Biochemist: Which surface of the target, an acylphosphatase from Saprospirales, does this antibody Fv cover?

Target: MRQVKLRITGKVQGVFFRASTLEKAQQLHIKGWVKNEPDGSVSAVGQGPDSSLQNWIDWCREGPSEARVESVEVEEQPISALQQFEIIR

Starting antibody: VH: QVQLQESGPGLVKPSQTLSLSCTVSGGSVTADNVYWSWIRQYPGKGLEWIGYISQSGRTYYNPSLKSRITISQHTSENQFSLKLNSVTVADTAVYYCARLQPDRNNENGFEIWGQGTMVTVSS VL: QSVLTQPPSASGSPGQSVTISCTGTSSNIGFLDLVSWYQHHPGKAPKLIISEVDNRPSGVPDRFSGSKSGNTASLTVSGLQAEDEAEYYCSSLAGVYTPVFGGGTKLTVL

Modelled complex:
Amino acid sequence: MRQVKLRITGKVQGVFFRASTLEKAQQLHIKGWVKNEPDGSVSAVGQGPDSSLQNWIDWCREGPSEARVESVEVEEQPISALQQFEIIR
Amino acid sequence: QVQLQESGPGLVKPSQTLSLSCTVSGGSVTADNVYWSWIRQYPGKGLEWIGYISQSGRTYYNPSLKSRITISQHTSENQFSLKLNSVTVADTAVYYCARLQPDRNNENGFEIWGQGTMVTVSS
Amino acid sequence: QSVLTQPPSASGSPGQSVTISCTGTSSNIGFLDLVSWYQHHPGKAPKLIISEVDNRPSGVPDRFSGSKSGNTASLTVSGLQAEDEAEYYCSSLAGVYTPVFGGGTKLTVL
């Protein structure tokens, strides 16, 4: 069980990134959240088993079809109490 | 201020192809981060999303209509279009073009609509 | 056969509040907080009045408000005025790229 925080940059807002990330997280049983940041980036937190979490991170490097992901910065975090995957506004 | 206007025939015979255009004014059909959409309203009933095309040219269609739909951009005319093949009386509706421009507070709301054009499918 | 269920009509007197419901499933309204509401006066273009459950686009009066609980979204029109007489449609997503709509509610101001 791992937890990571992602900073996702590129053409990543206005492309259904948040909704797509939530859908993928539910498919992989990842808990956490995703948020559009004021600087145009997307931030996210994911928590789950190592293999599922890595699959979710790899998906975020590609994003939905209209996205152009330029970078994904990954920061390991301590495990926290997360109940579900949420979109934060 | 961006405005949208539908154009096309008001009457189409069964089995023919319905063709509509939407003219974009006060903005460009190639604008970034937009989805150009077709939505219809049945007489006395609700709305149905037909599909949209992104600036990159990718199309997204309502699965129930997908086999009959073509949505295209026409950059030189600043328009986008709908073709709906093999129409029946069930395709009689008011057809709207609409714009979705997602942002922080609006990922999926169509914020600009045309006035609509009535299309009747009848012999 | 709208994917989202709305009452066909609603009414209120000037100055009162009216709430219009929009019921879906865990696959659309219950899945995402991406609910929109449109106001449609006959002969005019539909107007987006609420996005993402409770956000009012610029120019929309603050007497329009939205909320969601479970699989049901609600539009509340407070301080009802004559010009609020219109059809109101809710919308959500059934899948990331697939907008779905309610059947519409005709709001009458008495």
């Amino acid at each position: 069980m791992r937890q990571v925080k992602l900073r996702i940059t590129g053409k990543v807002q206005g492309v259904f990134f948040r909704a797509s990330t939530l859908e993928k997280a539910q498919q992989l049983h990842i808990k956490g959240w995703v948020k559009n940041e004021p600087d145009g980036s997307v931030s996210a937190v994911g928590q789950g088993p190592d293999s599922s979490l890595q699959n979710w991170i790899d998906w975020c490097r590609e994003g939905p079809s209209e996205a152009r992901v330029e970078s994904v910065e990954v920061e390991e975090q301590p495990i926290s109490a997360l109940q579900q995957f949420e979109i934060i506004r | 201020q961006v405005q949208l206007q539908e154009s096309g025939p008001g009457l189409v015979k069964p089995s023919q192809t319905l063709s509509l255009s939407c003219t974009v004014s006060g903005g460009s059909v190639t604008a970034d981060n937009v989805y150009w959409s077709w939505i219809r309203q049945y007489p006395g009933k609700g709305l149905e999303w037909i599909g949209y095309i992104s600036q990159s040219g990718r199309t997204y269609y309502n699965p129930s209509l997908k086999s009959r739909i073509t949505i295209s951009q026409h950059t030189s005319e600043n328009q986008f279009s709908l073709k709906l093949n093999s129409v029946t009386v069930a395709d009689t509706a008011v057809y709207y073009c609409a714009r979705l421009q997602p942002d922080r507070n609006n990922e999926n709301g169509f914020e600009i609509w045309g006035q609509g054009t009535m299309v009747t499918v009848s012999s | 056969q709208s994917v989202l269920t709305q009452p066909p009509s609603a009414s209120g007197s000037p100055g009162q509040s009216v709430t219009i419901s929009c019921t879906g499933t865990s696959s659309n309204i219950g899945f995402l907080d991406l609910v929109s509401w449109y106001q449609h006066h006959p002969g005019k273009a539909p107007k987006l009045i609420i996005s993402e459950v409770d956000n009012r686009p610029s120019g929309v009066p603050d007497r329009f408000s939205g909320s969601k609980s479970g699989n049901t979204a609600s539009l509340t029109v407070s301080g009802l005025q004559a010009e609020d007489e219109a059809e109101y449609y809710c919308s959500s997503l059934a899948g990331v790229y697939t907008p779905v709509f309610g059947g519409g509610t005709k709001l009458t101001v008495l």

Structural biologist: It covers the target loop around Phe16, the following helix, the Ser65–Glu66 loop and the terminal Arg89. Numbering is sequential along each chain. Every structure and outcome here is a computed view of the interface, not a laboratory measurement.

Biochemist: Does heavy-chain Asp32Leu weaken or strengthen binding?

Structural biologist: Neither; predicted binding is steady. Aspartate forms a salt bridge with target Lys11, while leucine finds no lasting partner, so that bridge seems dispensable. The parent sequence, our best so far, changes only when a candidate beats it.

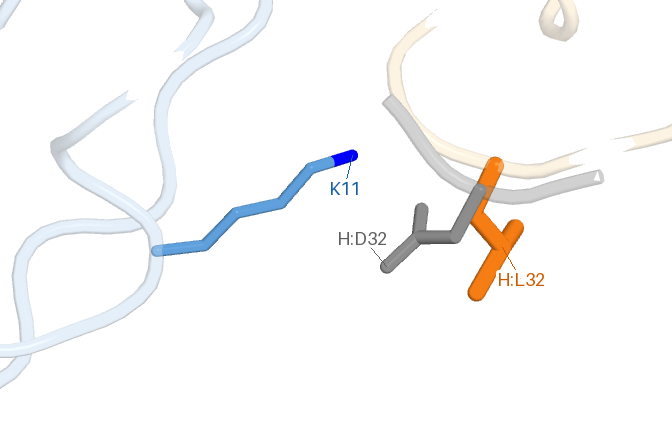
Heavy-chain Asp32Leu near target Lys11, with the old side chain gray, the new one orange and target residues blue. Only one of the repeated predictions is pictured each time, with dashes for its possible hydrogen bonds; the text follows the consensus of the predictions, so the two can differ.

Biochemist: Assuming heavy-chain Val29Ile were built, would it beat the parent sequence?

Structural biologist: Probably not; they're predicted to be even. Neither side chain keeps hold of the target, so the extra carbon adds no contact.

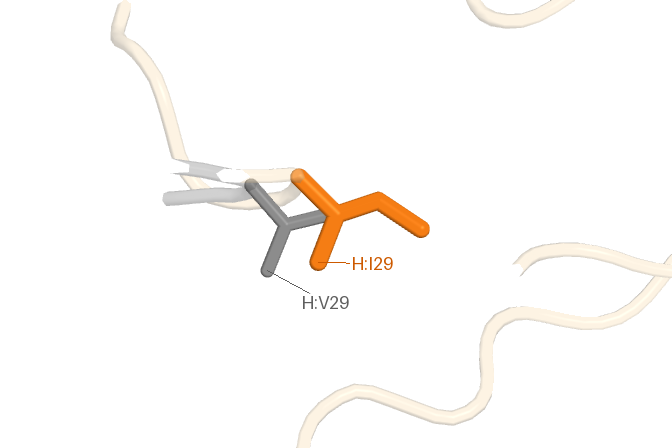
Heavy-chain Val29Ile, with no target residue close enough to draw.

Biochemist: Is heavy-chain Glu107Asp expected to increase affinity?

Structural biologist: No change is expected. The shorter acid gives up packing against target Phe16 but retains the salt bridge to Arg18, which may be enough here.

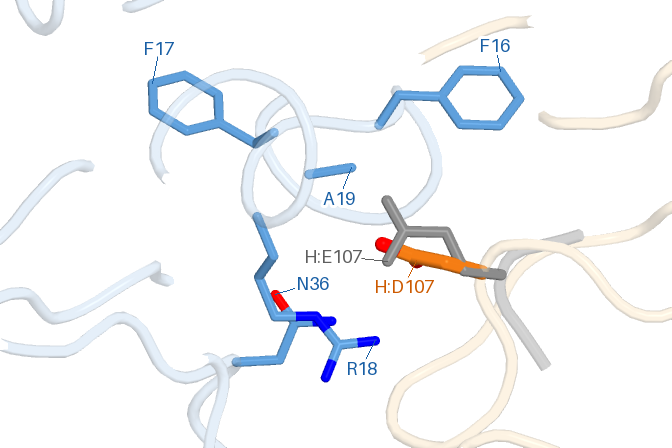
Heavy-chain Glu107Asp with target Phe16, Arg18 and Ala19.

Biochemist: Would heavy-chain Arg58Tyr + light-chain Phe31Tyr make the binder better?

Structural biologist: Probably not; it looks worse in the prediction. Heavy-chain Tyr58 still lies against target Ser65 but loses arginine's hydrogen bond to that backbone and its salt bridge to Glu66. Heavy-chain Tyr60 also loses its bond to Glu66. Light-chain Phe31 rests on target Leu22, Glu23 and Gln26, whereas tyrosine only grazes Gln26. Either mutation could be responsible.

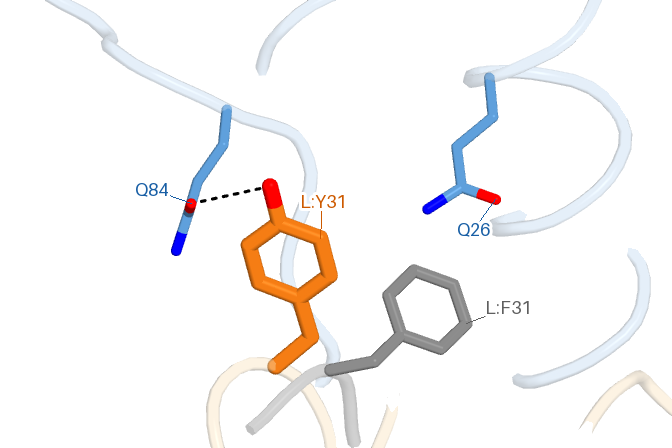
Light-chain Phe31Tyr with target Gln26 and Gln84, the old binder overlaid on the new pose.

Biochemist: Is heavy-chain Tyr60Leu something I'd regret ordering?

Structural biologist: Probably; predicted binding gets worse. Tyrosine hydrogen-bonds to target Ser65 and Glu66, while leucine, shorter and without a hydroxyl, engages neither. A new bond from light-chain Tyr97 to target Ser20 apparently cannot compensate.

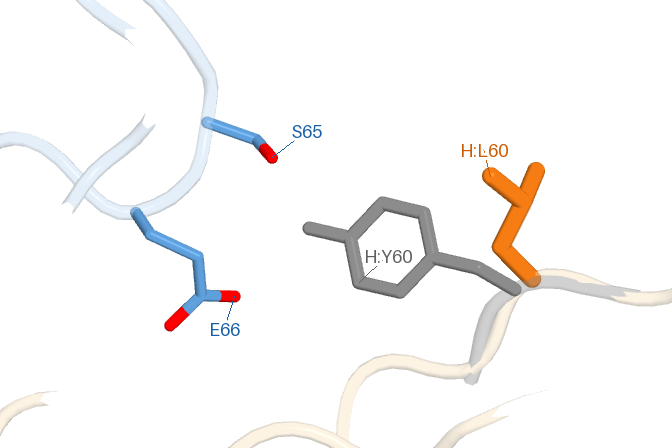
Heavy-chain Tyr60Leu with target Ser65 and Glu66.

Biochemist: Suppose someone swapped in heavy-chain Arg104Lys + light-chain Val96Asn. Would that be an upgrade?

Structural biologist: More of a wash, as modelled. Lysine loses arginine's contact with target Pro38, and asparagine loses valine's with Phe16, Ala19, Ser20 and Glu23. Neighbors may make up the difference: light-chain Leu93 now meets target Phe16, and light-chain Tyr97 engages Ala19 and the Ser20 backbone.

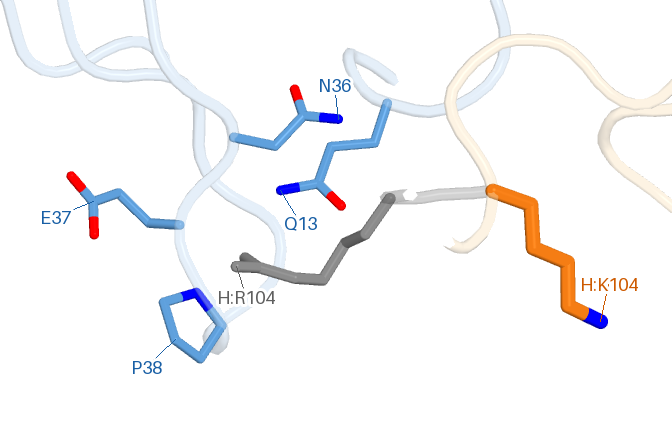
Heavy-chain Arg104Lys with target Gln13, Asn36, Glu37 and Pro38.

Biochemist: Does heavy-chain Tyr60Ser + Arg104Gln weaken or strengthen binding?

Structural biologist: It weakens predicted binding. Serine has a hydroxyl but seems too short to keep tyrosine's bonds to target Ser65 and Glu66. Glutamine replaces arginine's packing against target Pro38 with glancing contacts. The earlier leucine result points toward position 60, though this pair cannot isolate it.

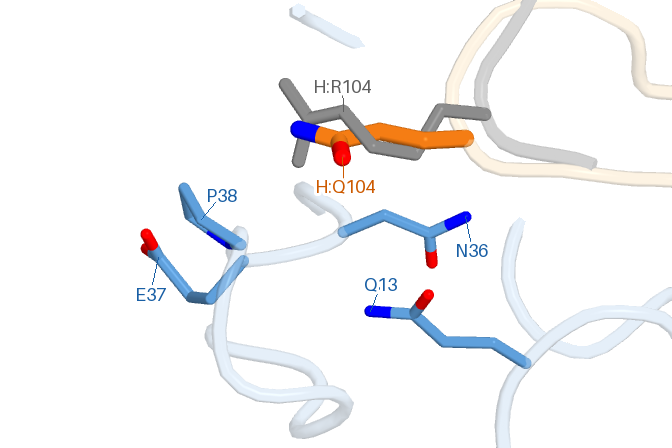
Heavy-chain Arg104Gln with target Gln13, Asn36, Glu37 and Pro38.

Biochemist: If heavy-chain Arg104Glu + light-chain Asp33Asn were built, would it beat the parent sequence?

Structural biologist: Most likely, yes, by the prediction, and both mutations carry forward. Glutamate trades packing against target Pro38 for faint contacts with Arg18, Asn36, Pro38 and Arg89. Light-chain residue 33 has no stable contact either way. Elsewhere, heavy-chain Glu107 gains a hydrogen bond to the target's Ala19 backbone, and light-chain Glu52 a salt bridge to Arg89. An acid may suit the nearby target arginines better than arginine or lysine does, but neither mutation can take sole credit.

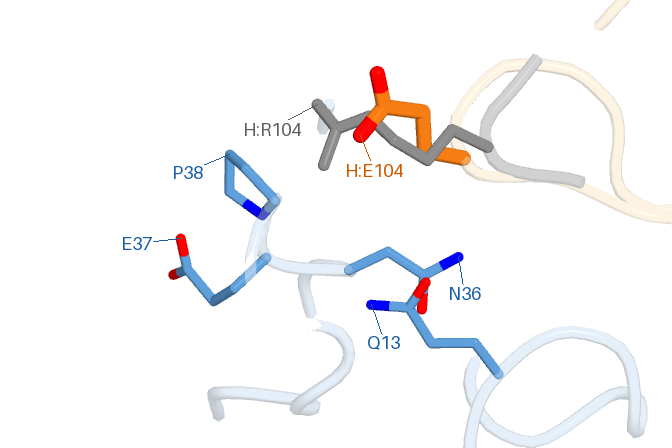
Heavy-chain Arg104Glu with target Gln13, Asn36, Glu37 and Pro38.

Biochemist: Is light-chain Leu93Phe expected to increase affinity over this new parent sequence?

Structural biologist: No change is expected. Phenylalanine reaches target Phe16, which leucine doesn't here, but heavy-chain Tyr52 and Leu100 lose contact with that ring. It looks like an exchange of partners.

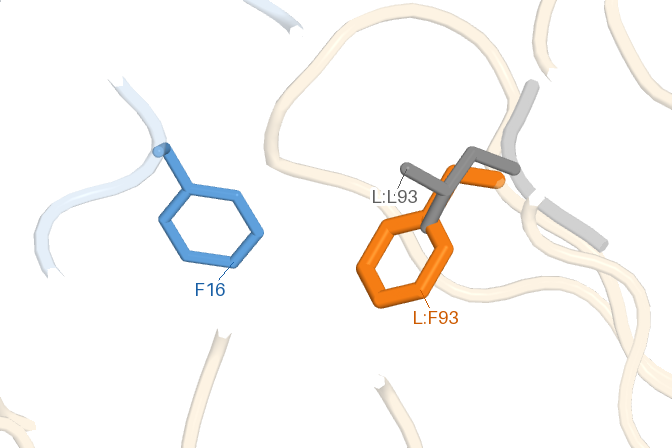
Light-chain Leu93Phe with target Phe16.

Biochemist: Would heavy-chain Tyr35Phe + Pro102Leu make a better binder?

Structural biologist: Probably not; modelled binding looks unchanged. Phenylalanine preserves tyrosine's packing against target Phe16 and Glu66. Leucine extends proline's contact with target Gly14 to Val15 and Phe16, but heavy-chain Tyr52 and Glu107 come off Phe16, perhaps cancelling the gain.

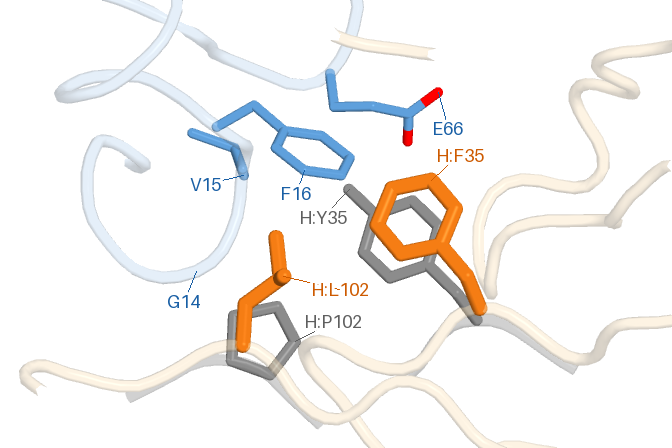
Heavy-chain Tyr35Phe + Pro102Leu with target Gly14, Val15, Phe16 and Glu66.

Biochemist: Would I regret ordering light-chain Tyr97Gly?

Structural biologist: Probably; computed binding gets worse. Tyrosine sits against target Phe16, which glycine hardly reaches, so the missing aromatic surface is a likely cause. Heavy-chain Glu107 also loses its bond to target Ala19.

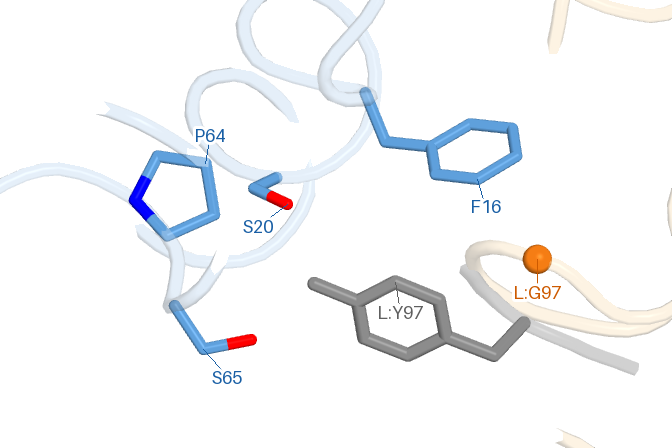
Light-chain Tyr97Gly with target Phe16, Ser20, Pro64 and Ser65.

Biochemist: Suppose someone swapped in light-chain Phe31Trp + Glu52Asp. An upgrade?

Structural biologist: No, a predicted wash. Tryptophan keeps target Leu22 and Glu23 but loses Gln26. Aspartate retains the backbone hydrogen bond with target Arg89 but not glutamate's salt bridges to Arg18 and Arg89. The contacts don't explain why those losses are tolerated.

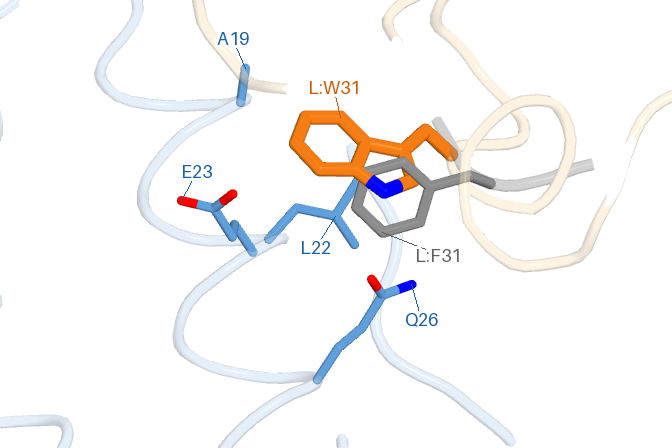
Light-chain Phe31Trp with target Ala19, Leu22, Glu23 and Gln26.

Biochemist: Does heavy-chain Tyr35His weaken or strengthen binding?

Structural biologist: Neither, in the prediction. The smaller ring lets go of target Glu66 but stays against Phe16, suggesting that several kinds of ring can serve here.

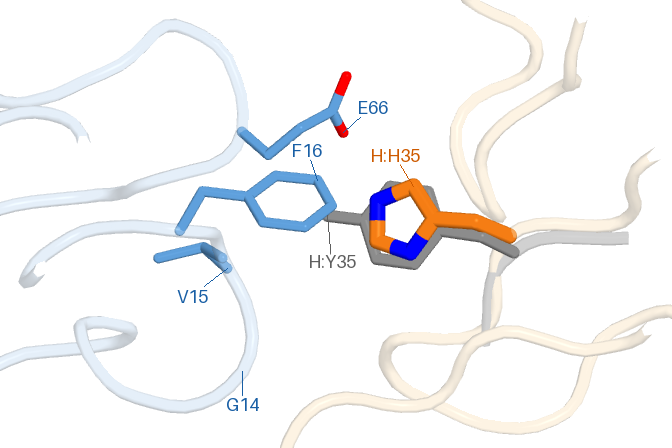
Heavy-chain Tyr35His with target Gly14, Val15, Phe16 and Glu66.

Biochemist: Assuming the heavy-chain Tyr60Glu candidate were built, would it beat the parent sequence?

Structural biologist: Probably not; it's predicted to fall far short. The hydrogen bonds to target Ser65 and Glu66 disappear again, and heavy-chain Tyr35 also loses contact with Glu66. Placing a negative charge near that target acid plausibly adds repulsion.

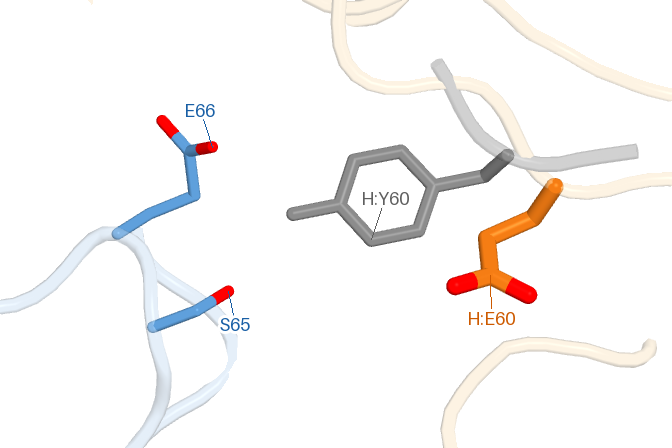
Heavy-chain Tyr60Glu with target Ser65 and Glu66.

Biochemist: Is heavy-chain Pro102Gly expected to increase affinity?

Structural biologist: Yes, a large increase is expected, and this becomes the parent sequence. Proline rests on target Gly14, whereas glycine bonds backbone to backbone with Val15 and Phe16. Its CDR-H3 neighbor, heavy-chain Asp103, gains a salt bridge to target Arg18 and hydrogen bonds to Asn36, though some packing elsewhere is lost. Proline lacks a backbone amide hydrogen, but leucine has one and doesn't form these bonds, so glycine's small size and flexibility probably matter.

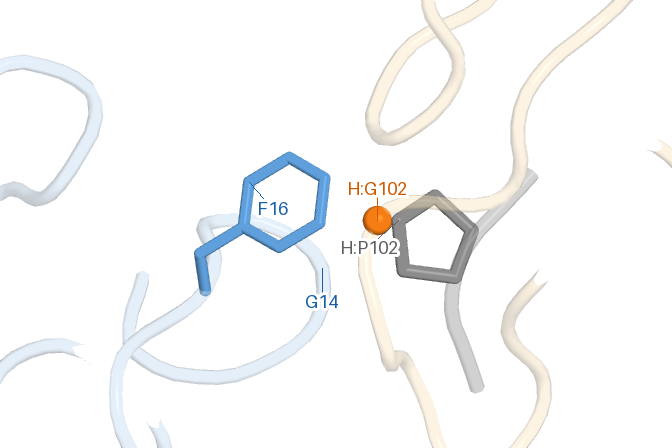
Heavy-chain Pro102Gly with target Gly14 and Phe16.

Biochemist: Would heavy-chain Gly102Val make the binder better?

Structural biologist: Probably not; predicted binding is far worse. Valine touches target Gly14 and Phe16, but the backbone pairing vanishes, as does heavy-chain Asp103's bridge to Arg18. The branched side chain probably stops the loop from settling closely against the target.

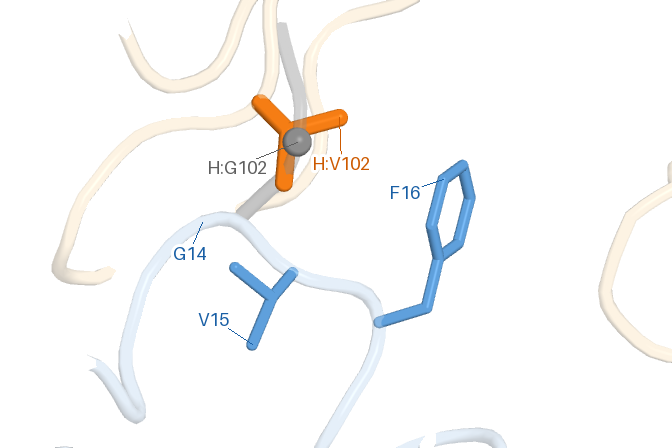
Heavy-chain Gly102Val with target Gly14, Val15 and Phe16.

Biochemist: Which candidate is best overall?

Structural biologist: The one carrying heavy-chain Pro102Gly + Arg104Glu and light-chain Asp33Asn. It is predicted to bind far better than the start, with a confidently modelled interface.

Final antibody: VH: QVQLQESGPGLVKPSQTLSLSCTVSGGSVTADNVYWSWIRQYPGKGLEWIGYISQSGRTYYNPSLKSRITISQHTSENQFSLKLNSVTVADTAVYYCARLQGDENNENGFEIWGQGTMVTVSS VL: QSVLTQPPSASGSPGQSVTISCTGTSSNIGFLNLVSWYQHHPGKAPKLIISEVDNRPSGVPDRFSGSKSGNTASLTVSGLQAEDEAEYYCSSLAGVYTPVFGGGTKLTVL

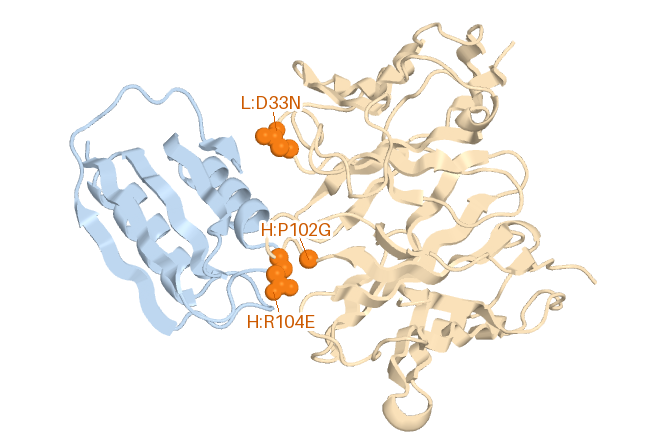
The final complex, target pale blue and binder pale orange, with side chains that differ from the start as orange spheres.

Biochemist: So what does this target want from a binder?

Structural biologist: The predictions favor glycine at heavy-chain 102, pairing with the target's Val15–Phe16 backbone while heavy-chain Asp103 meets Arg18. They favor tyrosine at heavy-chain 60, whose hydroxyl reaches target Ser65 and Glu66, and a ring at light-chain 97 against target Phe16. Heavy-chain Glu104 with light-chain Asn33 is supported only as a pair, as is keeping heavy-chain Arg58 with light-chain Phe31. Heavy-chain 35 accepts other rings, and heavy-chain 107 either acid.

They argue against short or acidic replacements at heavy-chain 60, proline or branched side chains at heavy-chain 102, and stripping the ring from light-chain 97.